The starting design was an antibody Fv modelled against a plasmid stabilization protein from Alphaproteobacteria, where it lay across a mostly helical surface. All structures and binding effects described here were computed, and none was measured.

Target sequence: MTLVTWTETAIDDLQAHAAYIAQFNPYAASRIVRHLFTAGNSLATFPKSGKARSDGTRELAVVHPYILVYDIVEDEVRILRVWHGAQDRG

Starting design: VH: QVQLVQSGAEVKKPGASVKVSCKAFGYTFTRYAIHWVRQAPGQGLEWVGWIGTDNDETNYAQKFQGRVTMTRDTSISTAYMELSRLRSDDTAVYYCARGDWTSFSLDIWGQGTMVTVSS VL: DIQMTQSPSSVSASVGDRVTIACRASESVLFSLNWYQQRPGKAPQLLIYARKKLQSGVPSRFSGSGSGTDFTLTINSLQPEDFATYYCQQDFFDPSTFGGGTKLEIK

Predicted complex (target, then binder):
């Protein structure tokens, strides 16, 4: 089974999004964080389910409007960023 | 100064109910959740539940479901926890704490309310 | 429910020592790992939130680290006022859960 890891930057991204949502709807923040976590960990089973990007990373966009940016190195999926689809383009 | 002040100690018989109050000072009460955490003598911390910010939504630990009711009165910035059908193993200090959604933590705690359940 | 396991349950150390307290979650809790200090007869106080961020007013000798399931609280250069019980807490899954506590005693 493929190992899924979350980088420090991805964890910080997730926390920042959760904190922003919590200012308006604390309970939605909890649910969205869980959905993003579950979605990212699903890549252990289906590592290529995200859309490939030209820079070698992949995007998983199953928790609108959030996008998980990850790569696959050997048998490891590394969650690199959690983008907000309207705001967080690198 | 931001603080939470709780009602005084209570002594109850098994089968009774207790209602503990938690009054908030120095912040916008409706923007934060209130959590309840208890601690039996000589024991660790046990989460009881929370009451939310906008619509009085509540979430209780399973072992308290059906026995605990959390409410609030926003006009006086006060939260309440009522625990019914008390047993001797409910003897504990009950803390209220402010849930800070930006840190996802309990950043301000009340002084605690000792509830003693004895025959 | 997520079980939080702290170790050791107690530790005895001298002023100036470096002390490390471990907290293990039964499942990954990502970033919602908090540390609290409880001095005898007092309410708990938040020390560290989001696994590594220091609460305002907390001395820099306290630090947190770890991710996923394994977390640590470190106290560098232990001071007499650090005599207390320390609790970890996850708030990622409902119900929120606490570790069993670590009692820190000064030799």
């Amino acid at each position: 089974m493929t190992l899924v890891t979350w980088t420090e930057t991805a964890i910080d991204d997730l926390q920042a999004h959760a904190a922003y949502i919590a200012q308006f709807n604390p309970y939605a923040a909890s649910r969205i964080v869980r959905h993003l976590f579950t979605a990212g960990n699903s890549l252990a089973t289906f590592p290529k389910s995200g859309k490939a990007r030209s820079d070698g990373t992949r995007e998983l966009a199953v928790v609108h409007p959030y996008i998980l940016v990850y790569d696959i190195v050997e048998d490891e999926v590394r969650i690199l960023r959690v983008w907000h689809g309207a705001q967080d383009r690198g | 100064q931001v603080q939470l002040v709780q009602s005084g100690a209570e002594v109850k018989k098994p089968g009774a109910s207790v209602k503990v109050s938690c009054k908030a000072f120095g912040y916008t009460f409706t923007r934060y959740a209130i959590h309840w955490v208890r601690q039996a003598p000589g024991q660790g911390l046990e989460w009881v539940g929370w009451i939310g910010t906008d619509n009085d939504e509540t979430n209780y630990a399973q072992k308290f479901q059906g026995r605990v009711t959390m409410t609030r009165d926003t006009s006086i910035s006060t939260a309440y926890m009522e625990l019914s059908r008390l047993r001797s193993d409910d003897t504990a200090v009950y803390y209220c704490a402010r849930g800070d959604w930006t840190s996802f933590s309990l950043d301000i705690w009340g002084q605690g309310t000792m509830v003693t359940v004895s025959s | 429910d997520i079980q939080m396991t702290q170790s050791p349950s107690s530790v005895s150390a001298s002023v100036g020592d470096r002390v490390t307290i471990a907290c293990r979650a039964s499942e990954s809790v990502l970033f919602s790992l908090n540390w609290y200090q409880q001095r005898p007869g007092k309410a708990p106080q938040l020390l560290i939130y989001a696994r590594k961020k220091l609460q305002s007013g907390v001395p820099s000798r306290f630090s947190g680290s770890g991710s996923g399931t394994d977390f640590t609280l470190t106290i560098n250069s232990l001071q007499p006022e650090d005599f207390a019980t320390y609790y970890c807490q996850q708030d990622f899954f409902d119900p929120s859960t606490f570790g069993g506590g670590t009692k820190l005693e000064i030799k």

Residues are numbered sequentially along each chain, and binder residues are marked heavy or light. Heavy Trp101 and Phe104 in CDR-H3 rested on target Pro26 and Tyr27 and on target Ala18, respectively. Light Leu30, Phe92 and Phe93 gathered around target Phe37, while light Phe31 covered target Ile11, Leu14, Gln15 and Val33. Salt bridges joined light Arg51 and Lys52 to target Glu8, and light Asp94 to target Arg34.

## Design 1: heavy F104I, light S28D

Checked in silico, heavy F104I with light S28D looked like a downgrade. Heavy Phe104 had rested on target Ala18, and light Ser28 had grazed target Phe37. The variant could not be placed reliably, so the cause remained unclear.

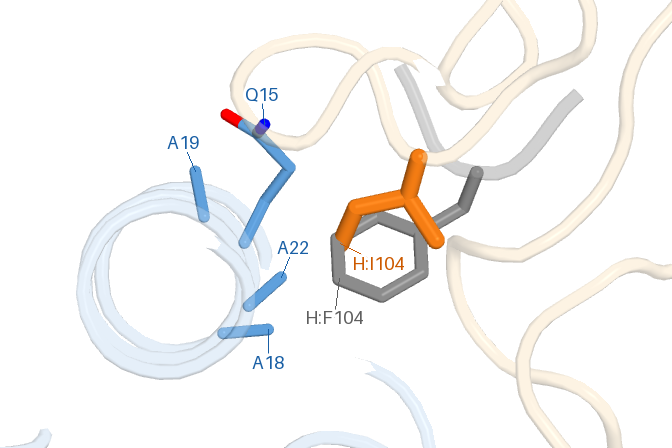
Heavy F104I near target Gln15, Ala18, Ala19 and Ala22, with the old side chain gray, the new one orange and target residues blue. The close-ups each come from a single predicted structure, whose polar contacts are dashed; the text counts only contacts that most of the models share.

## Design 2: light S28T

The predicted binding outlook for light S28T was neutral. Threonine brushed target Phe37 just as serine had, suggesting that its extra methyl group added little. The starting design remained the reference.

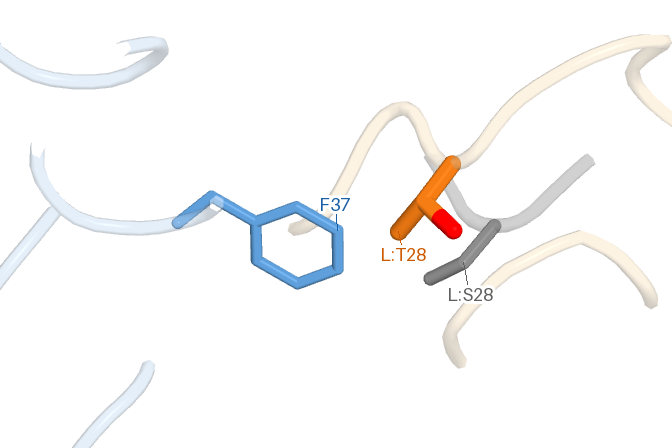
Light S28T beside target Phe37.

## Design 3: light R51H

With light R51H, the modelled interface was worse than the reference's. In CDR-L2, arginine had paired with target Glu8 and leaned on Ile11. No dependable pose emerged, but the shorter, mostly neutral histidine probably could not keep that salt bridge.

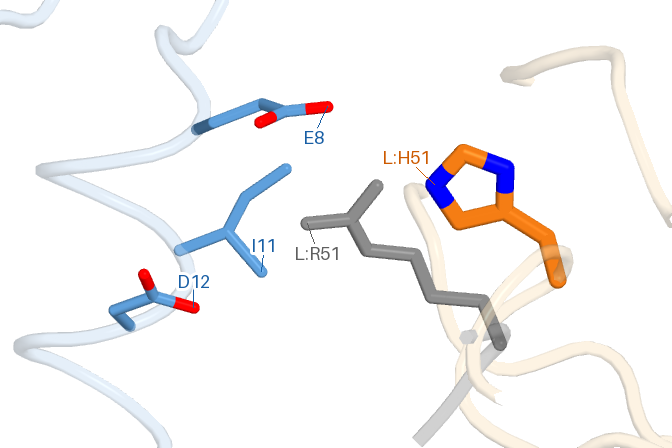
Light R51H with target Glu8, Ile11 and Asp12.

## Design 4: heavy T102V, S103Y

Heavy T102V with S103Y was predicted to stabilize the complex. In CDR-H3, threonine had only skimmed the target and serine had made no lasting contact. Valine now sat on target Ala18 and Ala19, and tyrosine on Gln15. Heavy Trp101 also gained target Ser30, although light Phe31 lost target Leu14 and light Arg51 lost target Ile11. Better nonpolar coverage of the helix may explain the gain, but neither substitution was tested alone. Both were carried forward.

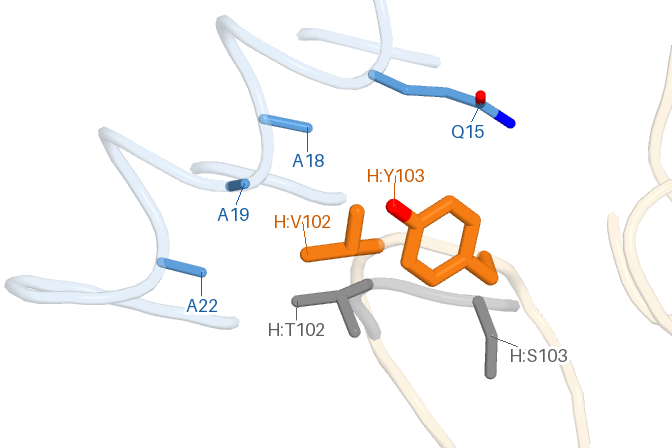
Heavy T102V and S103Y near target Gln15, Ala18, Ala19 and Ala22, with the old binder laid onto the new pose.

## Design 5: heavy G52N

Heavy G52N looked like an upgrade in silico. This CDR-H2 glycine had made no steady contact, and asparagine only brushed target Tyr27, while heavy Tyr103 lost its packing on target Gln15. These contacts did not explain the gain. The design became the reference.

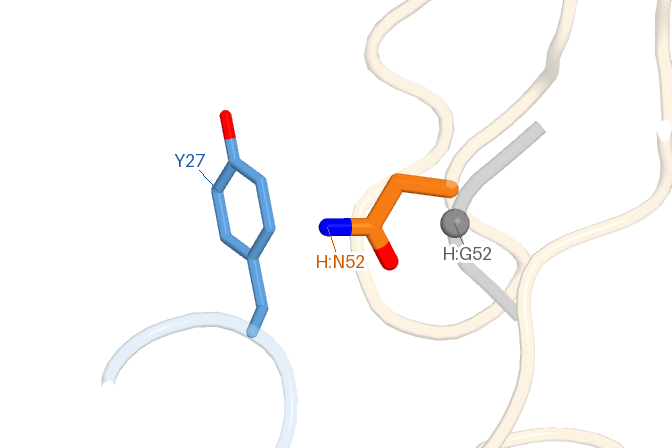
Heavy G52N beside target Tyr27.

## Design 6: heavy R31Y, V102F

For heavy R31Y with V102F, the computed outlook was strongly negative. The CDR-H1 arginine had hydrogen-bonded to the backbone of target Ala22 and Gln23 and rested on Pro26, whereas tyrosine merely grazed Pro26. Phenylalanine extended valine's contact with target Ala18 to Gln15 and Ala19. The lost hydrogen bonds, the added bulk or both could have been responsible.

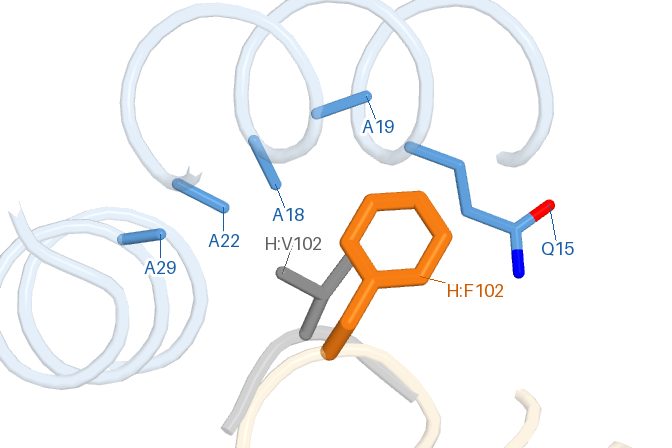
Heavy V102F among target Gln15, Ala18, Ala19, Ala22 and Ala29.

## Design 7: light L30Y

Light L30Y gave a poorer predicted interface than the reference. The CDR-L1 leucine had nestled against target Trp6, Ile11 and Phe37. Tyrosine kept only Phe37 of these and hydrogen-bonded to Asn41. Light Phe92 and Phe93 also lost target Val33 and Phe37, respectively. The new bond apparently did not repay the disturbed packing.

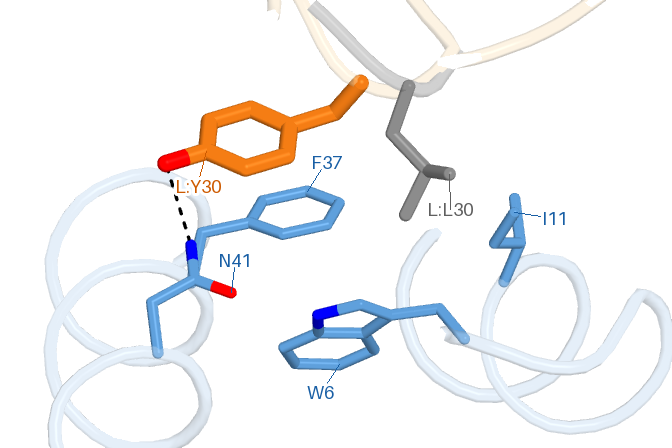
Light L30Y with target Trp6, Ile11, Phe37 and Asn41.

## Design 8: heavy F104P

Heavy F104P was predicted to destabilize the complex greatly. In the current reference, the phenylalanine lay against target Ser30, Val33 and Arg34. The variant's placement was uncertain, but proline removes the aromatic ring and restricts the backbone, either of which could have hurt.

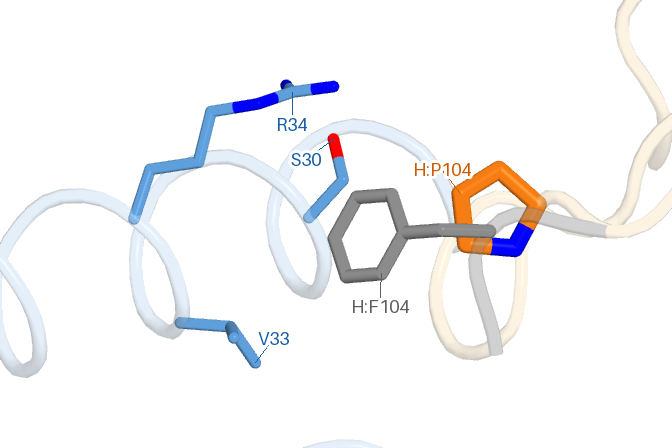
Heavy F104P near target Ser30, Val33 and Arg34, with the variant laid onto the earlier design's pose.

## Design 9: heavy F104E, light F92V

In silico, heavy F104E with light F92V looked like a major downgrade. Glutamate traded the ring's packing for a hydrogen bond to target Ser30 and a salt bridge to Arg34. Light Phe92 had covered target Val33, Arg34 and Phe37, with a backbone hydrogen bond to Arg34; valine retained only Phe37. Light Asp94 regained its bridge to target Arg34, while light Leu30 lost target Ile11. Polar contacts seemed a poor exchange for two aromatic rings.

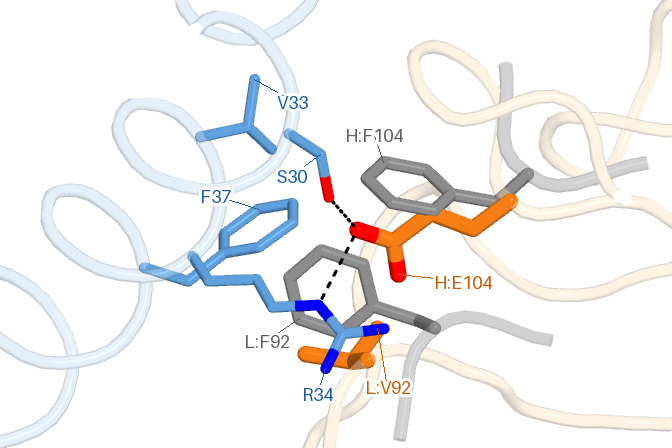
Light F92V and heavy F104E with target Ser30, Val33, Arg34 and Phe37.

## Design 10: light L30K, F92W

The modelled outlook for light L30K with F92W was strongly negative. Both original residues had packed around target Phe37, and neither replacement could be positioned with confidence. A charge on this hydrophobic patch or an oversized ring might account for the result.

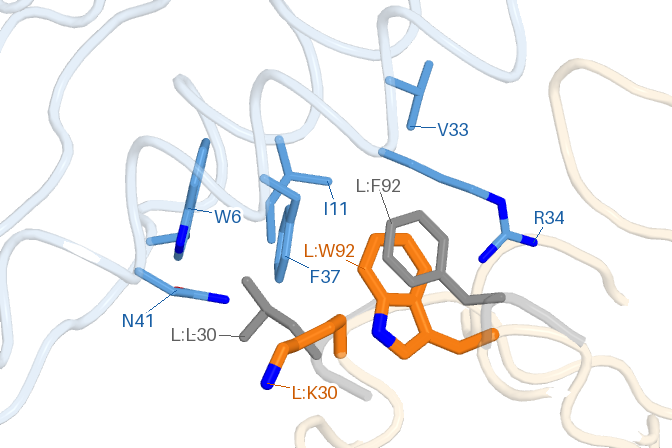
Light L30K and F92W near target Trp6, Ile11, Val33, Arg34 and Phe37.

## Design 11: light L30W

The computed interface for light L30W fell below the reference's. Tryptophan kept target Trp6 and Phe37, reached Val4 and hydrogen-bonded to Asn41, but lost Ile11. Like tyrosine, it seemed to fit less well than the compact leucine despite reaching new partners.

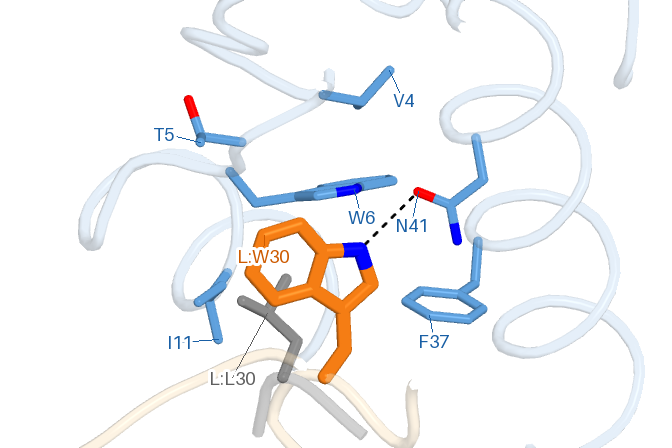
Light L30W with target Val4, Trp6, Ile11, Phe37 and Asn41.

## Design 12: heavy F104E

Heavy F104E alone was predicted to destabilize the complex severely. No trustworthy pose showed what replaced the packing on target Ser30, Val33 and Arg34. Still, the large loss did not require light F92V, which suggested that the heavy-chain ring mattered in its own right.

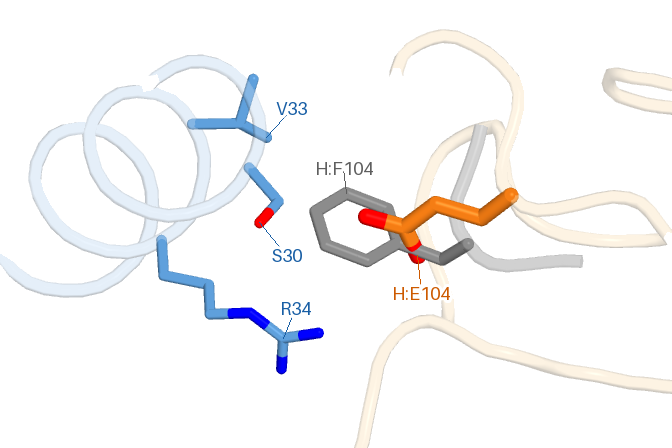
Heavy F104E beside target Ser30, Val33 and Arg34.

## Design 13: heavy N52S, V102A

Checked computationally, heavy N52S with V102A looked like a downgrade. Serine lost asparagine's faint contact with target Tyr27, while alanine still met target Ala18, as valine had. Smaller side chains may have filled the interface less well, though their effects could not be separated.

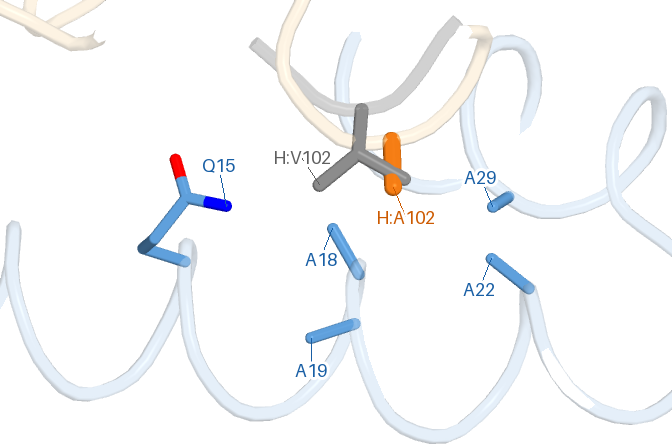
Heavy V102A among target Gln15, Ala18, Ala19, Ala22 and Ala29.

## Design 14: heavy V102K

The expected binding outlook for heavy V102K was negative. Lysine lay on target Ala19 and Ala22 instead of Ala18, and heavy Glu57 lost its hydrogen bond to target Tyr27. A long, charged side chain probably suited this alanine-rich patch poorly.

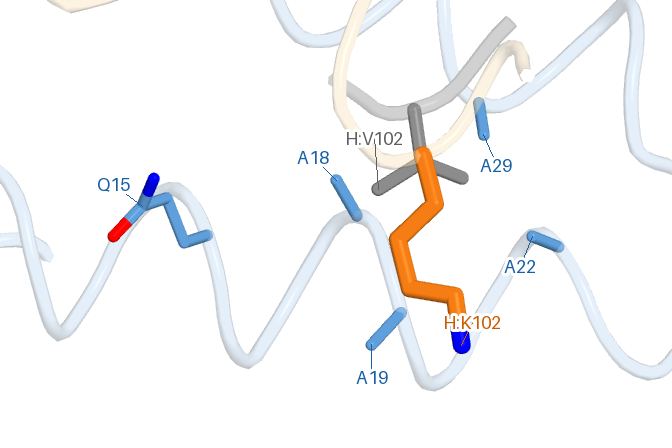
Heavy V102K among target Gln15, Ala18, Ala19, Ala22 and Ala29.

## Design 15: light L30M, F92Q

With light L30M and F92Q, the predicted interface was far worse than the reference's. Methionine kept leucine's partners and added target Leu14, but glutamine held only Phe37, giving up Val33 and Arg34. Elsewhere, heavy Val102 gained target Ala19, light Arg51 regained target Ile11, and heavy Trp101 lost target Ser30. The missing ring was a plausible cause, though it was not isolated.

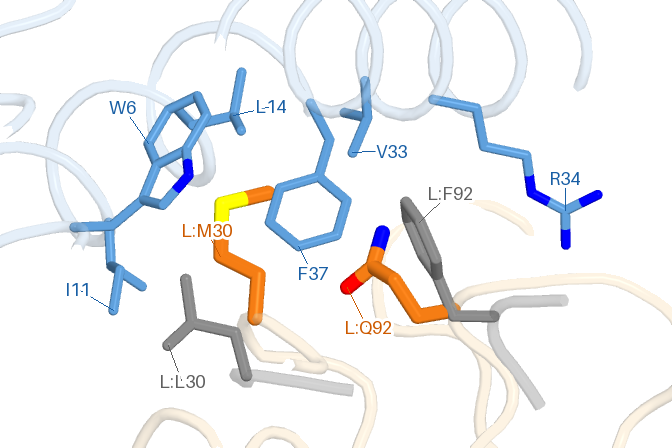
Light L30M and F92Q with target Trp6, Ile11, Leu14, Val33, Arg34 and Phe37.

## Design 16: light F31Y

Light F31Y was computed to stabilize the complex. Tyrosine preserved phenylalanine's packing on target Ile11, Gln15 and Val33 and added Leu14. Heavy Val102 and Tyr103 regained target Ala19 and Gln15, respectively, while light Leu30 lost target Ile11. No new hydrogen bond appeared, so the benefit may have come from closer seating against the helix. This design became the reference.

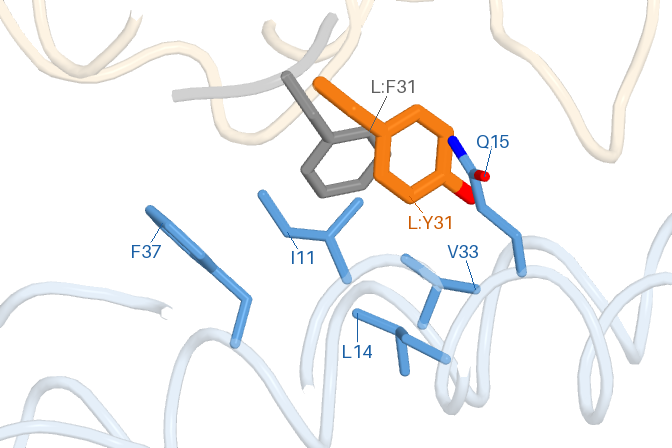
Light F31Y with target Ile11, Leu14, Gln15, Val33 and Phe37.

## Design 17: light Y31N

Light Y31N looked like a downgrade in silico. Asparagine only skimmed target Ile11 and Gln15 and no longer reached Leu14 or Val33. Light Leu30 recovered target Ile11, but heavy Val102 lost target Ala19. A small amide apparently could not cover this largely hydrophobic surface as a ring did.

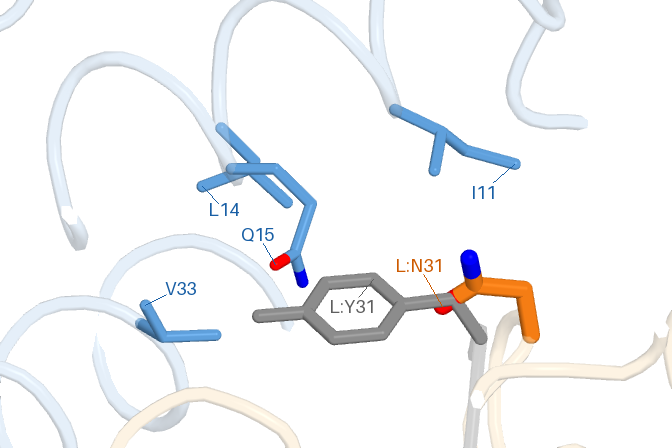
Light Y31N with target Ile11, Leu14, Gln15 and Val33.

## The resulting design and its lessons

Design 16 was the best overall, combining heavy G52N, T102V and S103Y with light F31Y. Its predicted binding was far better than that of the starting design, and its interface was modelled with confidence.

Final design: VH: QVQLVQSGAEVKKPGASVKVSCKAFGYTFTRYAIHWVRQAPGQGLEWVGWINTDNDETNYAQKFQGRVTMTRDTSISTAYMELSRLRSDDTAVYYCARGDWVYFSLDIWGQGTMVTVSS VL: DIQMTQSPSSVSASVGDRVTIACRASESVLYSLNWYQQRPGKAPQLLIYARKKLQSGVPSRFSGSGSGTDFTLTINSLQPEDFATYYCQQDFFDPSTFGGGTKLEIK

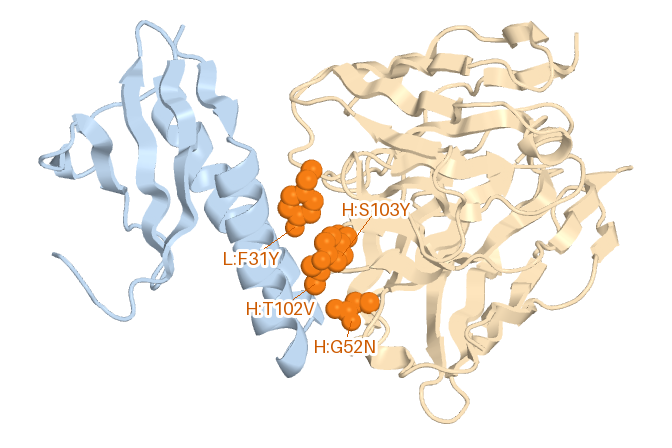
The whole final complex, with the target pale blue, the binder pale orange and side chains that differ from the start as orange spheres.

The predictions favored broad aromatic and nonpolar coverage of the target's helices. That meant phenylalanine at heavy 104 against target Ser30, Val33 and Arg34, tyrosine at light 31 over target Ile11, Leu14 and Gln15, and leucine at light 30 against target Trp6 and Phe37. Phenylalanine at light 92 and tyrosine at heavy 103 were supported only by paired substitutions. Valine suited heavy 102 on target Ala18 and Ala19, and asparagine was preferred at heavy 52 for unclear reasons. Heavy Trp101 and light Phe93 supplied further packing but were never varied.

Around this core, the favored design kept light Arg51 and Lys52 paired with target Glu8, and hydrogen bonds from heavy Arg31 and Glu57 to target Ala22 and Tyr27. The predictions argued against removing the core rings, putting bulky aromatics at light 30, or placing charges at heavy 102 or 104. Extra hydrogen bonds or salt bridges did not make up for lost packing.